The target is repressor protein CI from Escherichia phage 186: MRIDSLGWSNVDVLDRICEAYGFSQKIQLANHFDIASSSLSNRYTRGAISYDFAAHCALETGANLQWLLTGEGEAFVNNRESSDAKRIEGFTLSEEILKSDKQLSVDAQFFTKPLTDGMAIRSEGKIYFVDKQASLSDGLWLVDIEGAISIRELTKLPGRKLHVAGGKVPFECGIDDIKTLGRVVGVYSEVN

The starting design is an 87-residue minibinder: SDDDESLFFSMIDMISTRIFEKDTAESIAKQLEEAAKRTDKEIASKIRQLIRSVRQLLRNGSKDKSLKHRYMAELFILFVEVVEQQQ

Co-folded model of the target and the binder:
Amino acid sequence: MRIDSLGWSNVDVLDRICEAYGFSQKIQLANHFDIASSSLSNRYTRGAISYDFAAHCALETGANLQWLLTGEGEAFVNNRESSDAKRIEGFTLSEEILKSDKQLSVDAQFFTKPLTDGMAIRSEGKIYFVDKQASLSDGLWLVDIEGAISIRELTKLPGRKLHVAGGKVPFECGIDDIKTLGRVVGVYSEVN
Amino acid sequence: SDDDESLFFSMIDMISTRIFEKDTAESIAKQLEEAAKRTDKEIASKIRQLIRSVRQLLRNGSKDKSLKHRYMAELFILFVEVVEQQQ
């Protein structure tokens, strides 16, 4: 069997490879694979399929190998594999103000428990993952205290009261005196 | 050959779908071991090394599709080289 007799066009294969890498000029492709321009020109003029370039392209860009070779199917691997990723609303918390920011996308395996309605809060060099559907429990919470948004440690006390820590001075209040926006279920912290 | 053609399309399908079913991946590995007998020592050694890596990931039940995809893409490049040397 001759692999190059499968009826595929290497011109089309190379053009899709350029598209996947974001190259607008053939010289960029030649430089990327460290070959002479004349060697690339020979690939364009011959019927042999550049399987080596296509496989490397799929590996480096995430382009779908079948699409690179045939033009059929999804151009990039895996809107369906992307469905395993969790897209989480992003925010920045600074000076007690919560502002919308870019979404965060993580692999579903990142969380040990599903996070179905979450927030990613960027604050002081950390990212806090917040569960908006959590029932009130002892732990770290995103709260709104009279319009000021912060991350606080909450402890339930008898009589429908809370002990609130994490500021300069801890205090007690009624459960209804503050708004609990969601429970912190994870923290990402870069070191250095 | 018809065996080489079948292996070729099986690898493209596995790489494209990223569905690394264990029995299918092992069948591909066995066929690649046979193909490695038809090529030079350097290429054969690389194929066998990558097959060991794939088998280890399958044995451990790894969920890391990115690493399995990488090894299978590298095996595909080597397999195409084996087939092209036979022409």

The binder meets the target mainly through its first and fourth helices. They cover a largely hydrophobic patch formed by the target's N-terminal M1, I3, L6 and W8 and its helical residues Y51, A55, L59, L65 and L69, with polar D52, N64 and Q66 alongside. All structures and outcomes here are computed predictions of binding, with nothing measured. Each candidate makes one substitution in the running best, initially the starting design.

## Candidate 1: F76→W

Binder F76, in helix 4, rests against target Y51 and L65, and tryptophan enlarges its ring. The calculation strongly disfavors the substitution. No reliable binding arrangement emerges, so crowding is only a possible explanation.

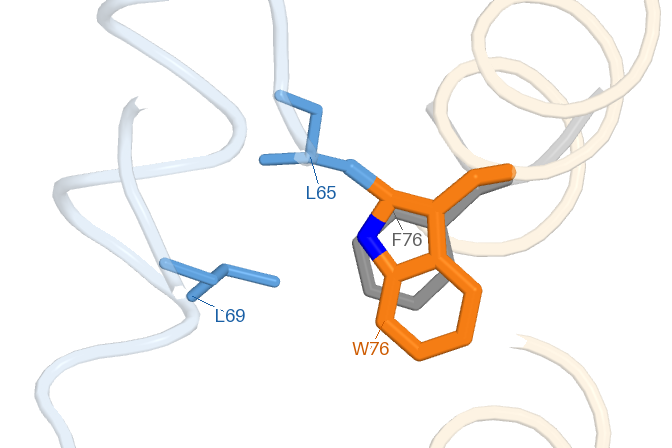
F76→W near target L65 and L69, with the old binder overlaid on the new pose, the old side chain gray, the new one orange and target residues blue. Each close-up shows one of several predicted models, with close polar atoms joined by dashes; a bond that most other predictions lack is treated as absent in the text.

## Candidate 2: R70→Y

Binder R70, also in helix 4, lies against target L59. With tyrosine here, the design ranks higher and becomes the running best. Y70 only grazes L59 and the binder shifts, so the local contacts do not explain the gain.

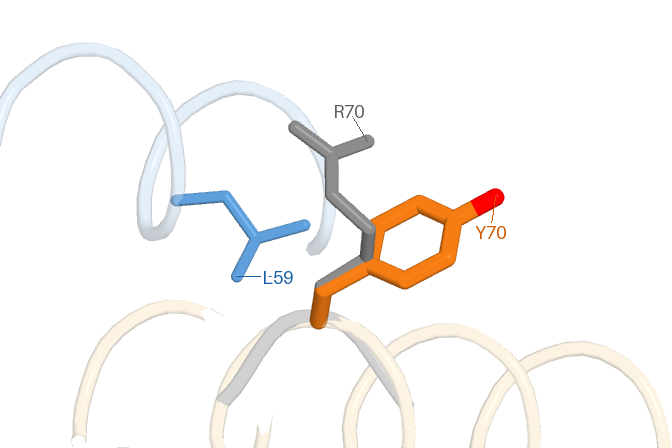
R70→Y beside target L59, with the binders overlaid.

## Candidate 3: V80→Y

A large aromatic replaces binder V80, which touches target Y51 from helix 4. The modelled interaction gets much weaker. The binder cannot be placed with confidence, perhaps because tyrosine overfills a space suited to valine.

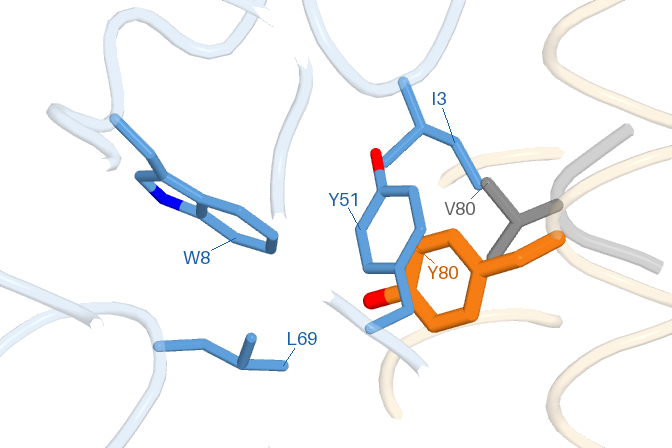
Overlay of V80→Y among target I3, W8, Y51 and L69.

## Candidate 4: D4→W

Binder D4, early in helix 1, has no consistent target contact. Tryptophan leaves the ranking about level and is not kept. The binder shifts and gains a salt bridge from its E21 to target R87, but W4 finds no steady partner, which probably leaves its hydrophobic surface unused.

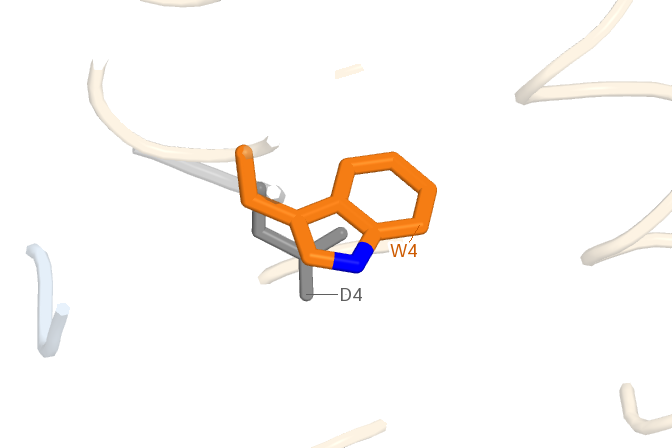
Overlay of D4→W, with no target residue close enough to show.

## Candidate 5: R18→G

Binder loop residue R18 touches target V77 and hydrogen-bonds to the backbone of target A58. Glycine, which removes the side chain, is slightly favored and joins Y70 in the running best. G18 makes no steady contact and the binder moves. A more flexible loop may let the helices settle better.

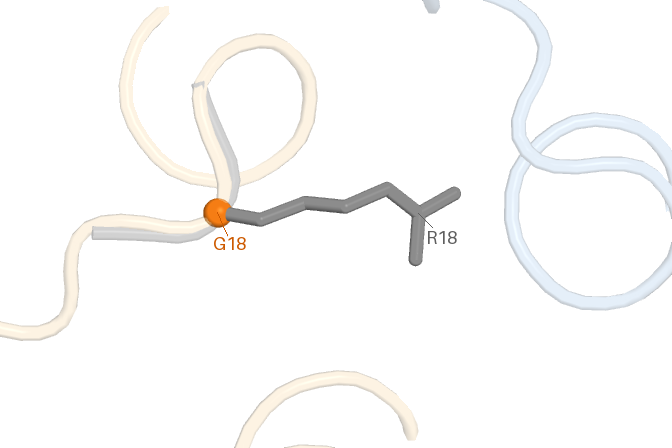
Overlay of R18→G, with no target residue close enough to show.

## Candidate 6: F76→W

Tryptophan again replaces binder F76 against target Y51 and L65, now with Y70 and G18 present. The candidate ranks lower. W76 keeps both partners and reaches target A55 and L69, but binder F8 loses target Y51 and binder V83 loses target I3. The larger ring seems to gain its contacts at its neighbors' expense.

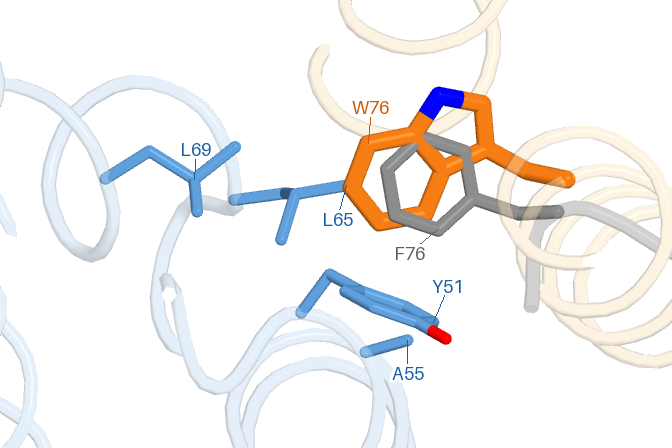
F76→W among target Y51, A55, L65 and L69.

## Candidate 7: I77→F

Binder I77, in helix 4, sits against target D52 and A55. Phenylalanine is heavily disfavored by the calculation. F77 retains only D52, the binder shifts, and its F9 and A73 lose target W8 and L59 respectively. A rigid ring probably fits poorly where an aliphatic chain lay.

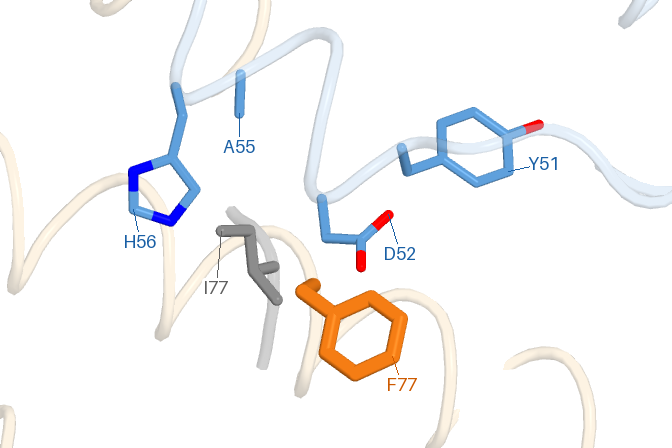
I77→F beside target Y51, D52, A55 and H56.

## Candidate 8: F76→V

This substitution shrinks binder F76, removing the ring that meets target Y51 and L65. The design ranks far lower, and no dependable pose is found. With tryptophan also disfavored, the position appears to need something close to phenylalanine in size and shape.

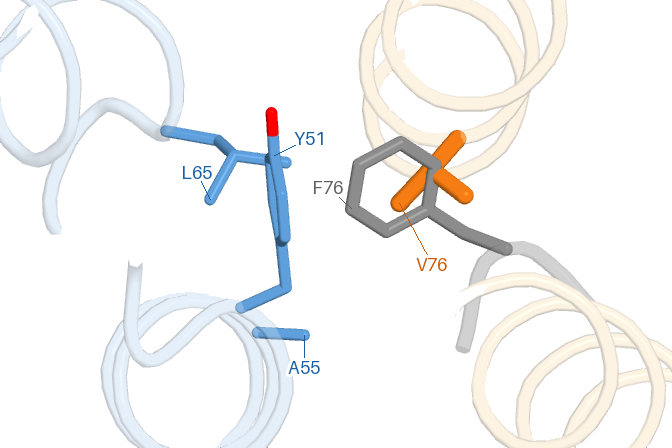
F76→V near target Y51, A55 and L65.

## Candidate 9: S16→H

Binder S16, in helix 1, hydrogen-bonds to target N64 and the backbone of target L65 and Q66. With histidine, the modelled interaction gets far weaker. H16 touches target N64 and bonds to target N79, but the backbone bonds vanish and the binder shifts. Serine's small hydroxyl likely reaches backbone groups that a ring cannot.

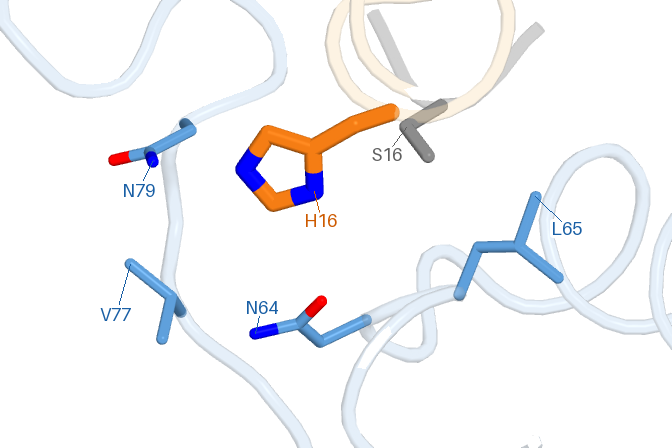
Overlay of S16→H with target N64, L65, V77 and N79.

## Candidate 10: E5→K

Lysine reverses the charge of binder E5, a helix 1 residue touching target M1. The calculation disfavors it. K5 still touches M1, so lost packing there is not the explanation. A positive charge may be less welcome near the target's amino terminus and R2.

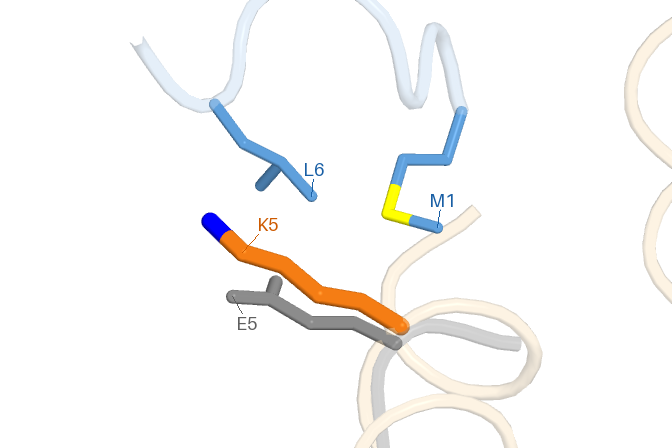
E5→K beside target M1 and L6.

## Candidate 11: Y70→R

Binder Y70, which only brushes target L59, returns to arginine with G18 now in place. The ranking hardly moves, and Y70 stays. R70 regains fuller contact with L59. Tyrosine's earlier advantage is therefore uncertain and may depend on the rest of the design.

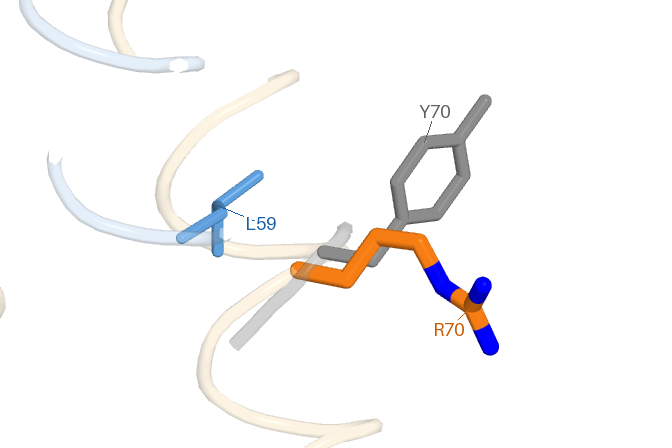
Y70→R beside target L59.

## Candidate 12: E5→I

Binder E5, against target M1, now becomes hydrophobic. This candidate ranks lower. I5 keeps the M1 contact, while binder A73 and F76 lose target L59 and L65 respectively. Both lysine and isoleucine remove a negative charge, which suggests that the charge matters, though the contacts do not establish it.

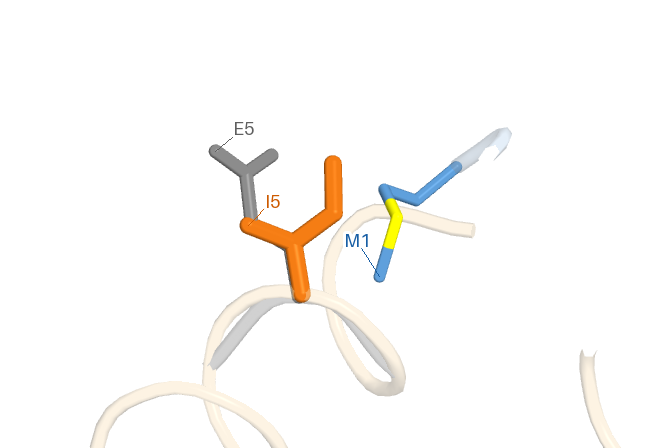
Overlay of E5→I beside target M1.

## Candidate 13: I12→V

Binder I12, in helix 1, nestles against target L65, Q66 and L69, and valine trims it by one carbon. The modelled interaction gets weaker. V12 keeps those partners, but the binder shifts and its F8 loses target L6. The shorter chain probably fills the space less completely.

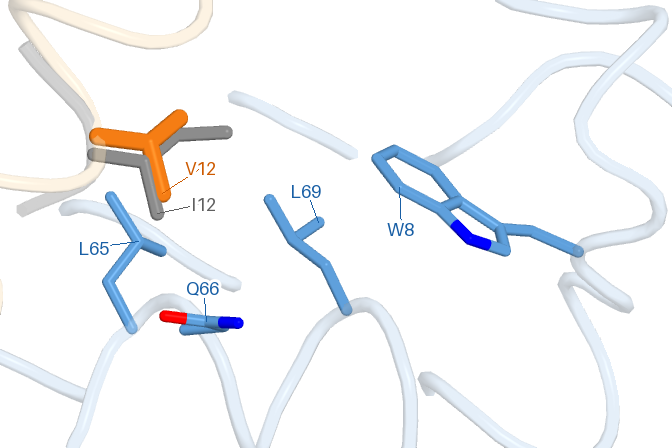
I12→V among target W8, L65, Q66 and L69.

## Candidate 14: F8→I

From helix 1, binder F8 spans target M1, I3, L6, W8 and Y51. Isoleucine is disfavored by the calculation. I8 reaches only M1, and the binder moves. The broad ring apparently bridges the target's N-terminal segment and Y51 in a way that a compact branched chain cannot.

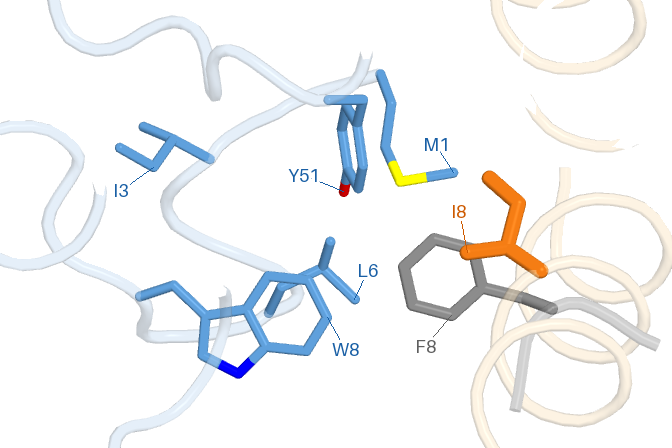
F8→I among target M1, I3, L6, W8 and Y51.

## Candidate 15: I77→L

Leucine keeps the volume of binder I77, against target D52 and A55, but moves its branch point. The design ranks slightly higher and becomes the running best. L77 holds both partners and adds target Y51, although binder F76 loses target L65. Given the result with phenylalanine, reshaping seems to suit this spot better than enlarging.

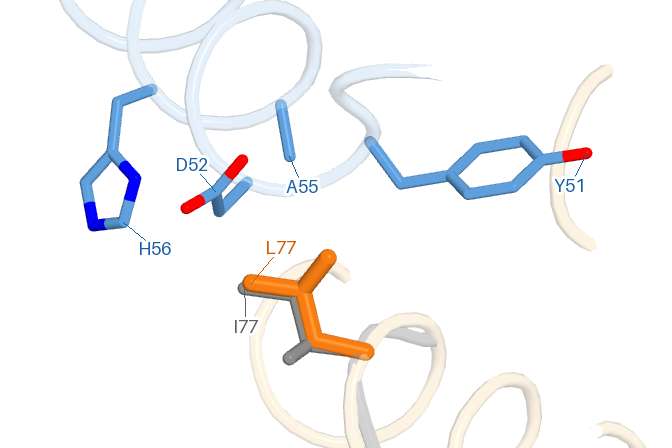
Overlay of I77→L with target Y51, D52, A55 and H56.

## Candidate 16: I12→M

A longer, unbranched chain replaces binder I12 against target L65, Q66 and L69. The modelled interaction weakens. M12 touches the same residues, but binder S16 loses its bond to the L65 backbone and binder F8 loses target M1. As with valine, departing from isoleucine's shape seems to unsettle nearby contacts.

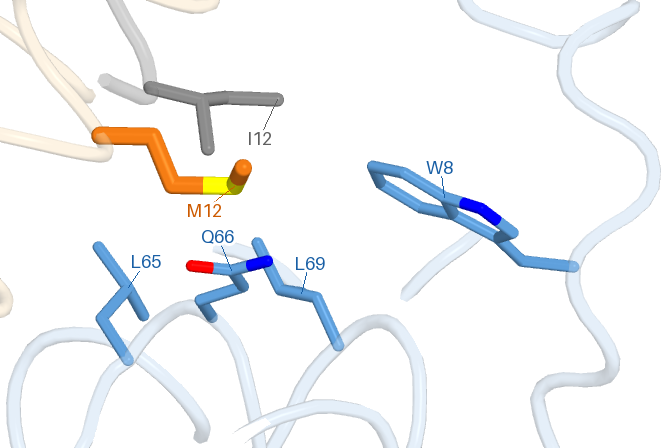
I12→M among target W8, L65, Q66 and L69.

## Candidate 17: E81→Q

Glutamine neutralizes binder E81, a helix 4 residue without a lasting target contact. The calculation is essentially indifferent, and the running best stands. Q81 also stays clear of the target, which probably explains why its charge matters little.

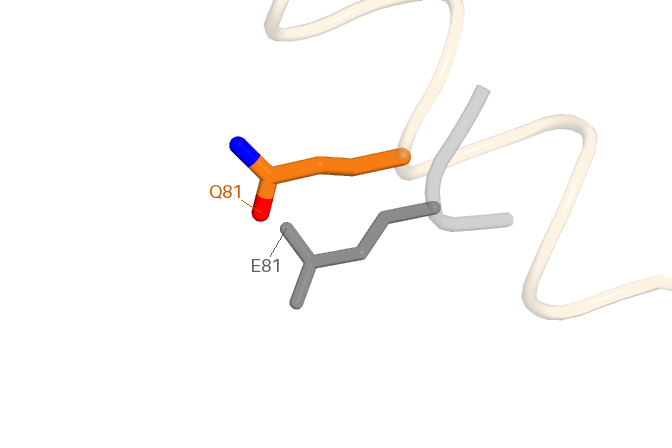
E81→Q, with no target residue close enough to show.

## Candidate 18: Q87→Y

The binder's terminal Q87 touches target R2 and hydrogen-bonds to the backbone of target M1. Tyrosine ranks about the same and is not carried forward. Y87 preserves both interactions and adds packing against M1, while binder F9 loses target L6. Gains and losses may cancel.

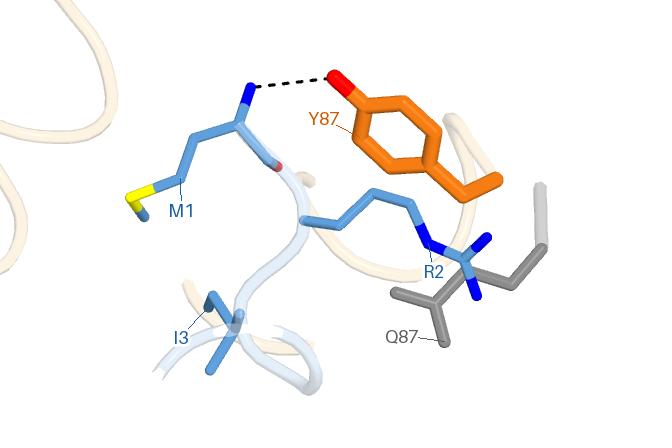
Q87→Y beside target M1, R2 and I3.

## Candidate 19: R52→K

Binder R52, in helix 3, has no steady partner on the target. Lysine leaves the modelled interaction practically unchanged, so arginine stays. K52 likewise makes no steady contact, and a swap that preserves charge outside the interface would be expected to do little.

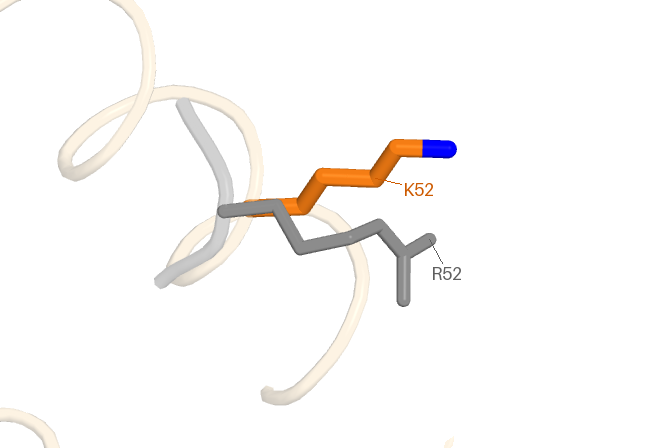
R52→K, with no target residue close enough to show.

## The final design

The overall best is candidate 15, carrying R70→Y, R18→G and I77→L: SDDDESLFFSMIDMISTGIFEKDTAESIAKQLEEAAKRTDKEIASKIRQLIRSVRQLLRNGSKDKSLKHYYMAELFLLFVEVVEQQQ

It ranks far higher than the starting design, and its interface is predicted with confidence.

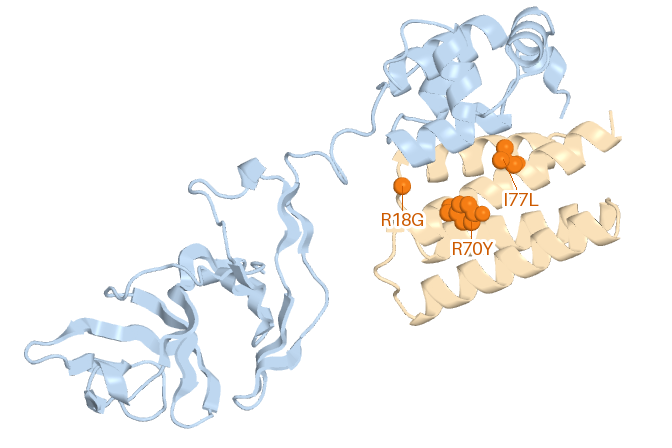
The whole final complex, with the target pale blue, the binder pale orange and side chains that differ from the start as orange spheres.

## What this target wants

The predictions favor closely fitted hydrophobic side chains on the binder's first and fourth helices. In helix 1, they favor aromatic F8 between the target's N-terminal segment and Y51, and isoleucine at 12 against target L65, Q66 and L69. Small, polar S16 supplies hydrogen bonds to target N64 and the adjoining backbone, and glutamate at 5 is preferred to lysine or isoleucine beside target M1.

In helix 4, the favored set around target Y51 is phenylalanine at 76, an aliphatic chain at 77, with leucine slightly ahead of isoleucine, and compact valine at 80. Outside this core, glycine at binder position 18 helps slightly, while the benefit of tyrosine at 70 is uncertain. The substitutions tried at binder positions 4, 52, 81 and 87 make little difference.

The predictions argue against bulkier rings at binder positions 16, 76, 77 and 80, and against smaller side chains at 8, 12 and 76. They also caution against judging a residue by its own contacts alone, since a side chain can keep or add partners while the design as a whole ranks lower.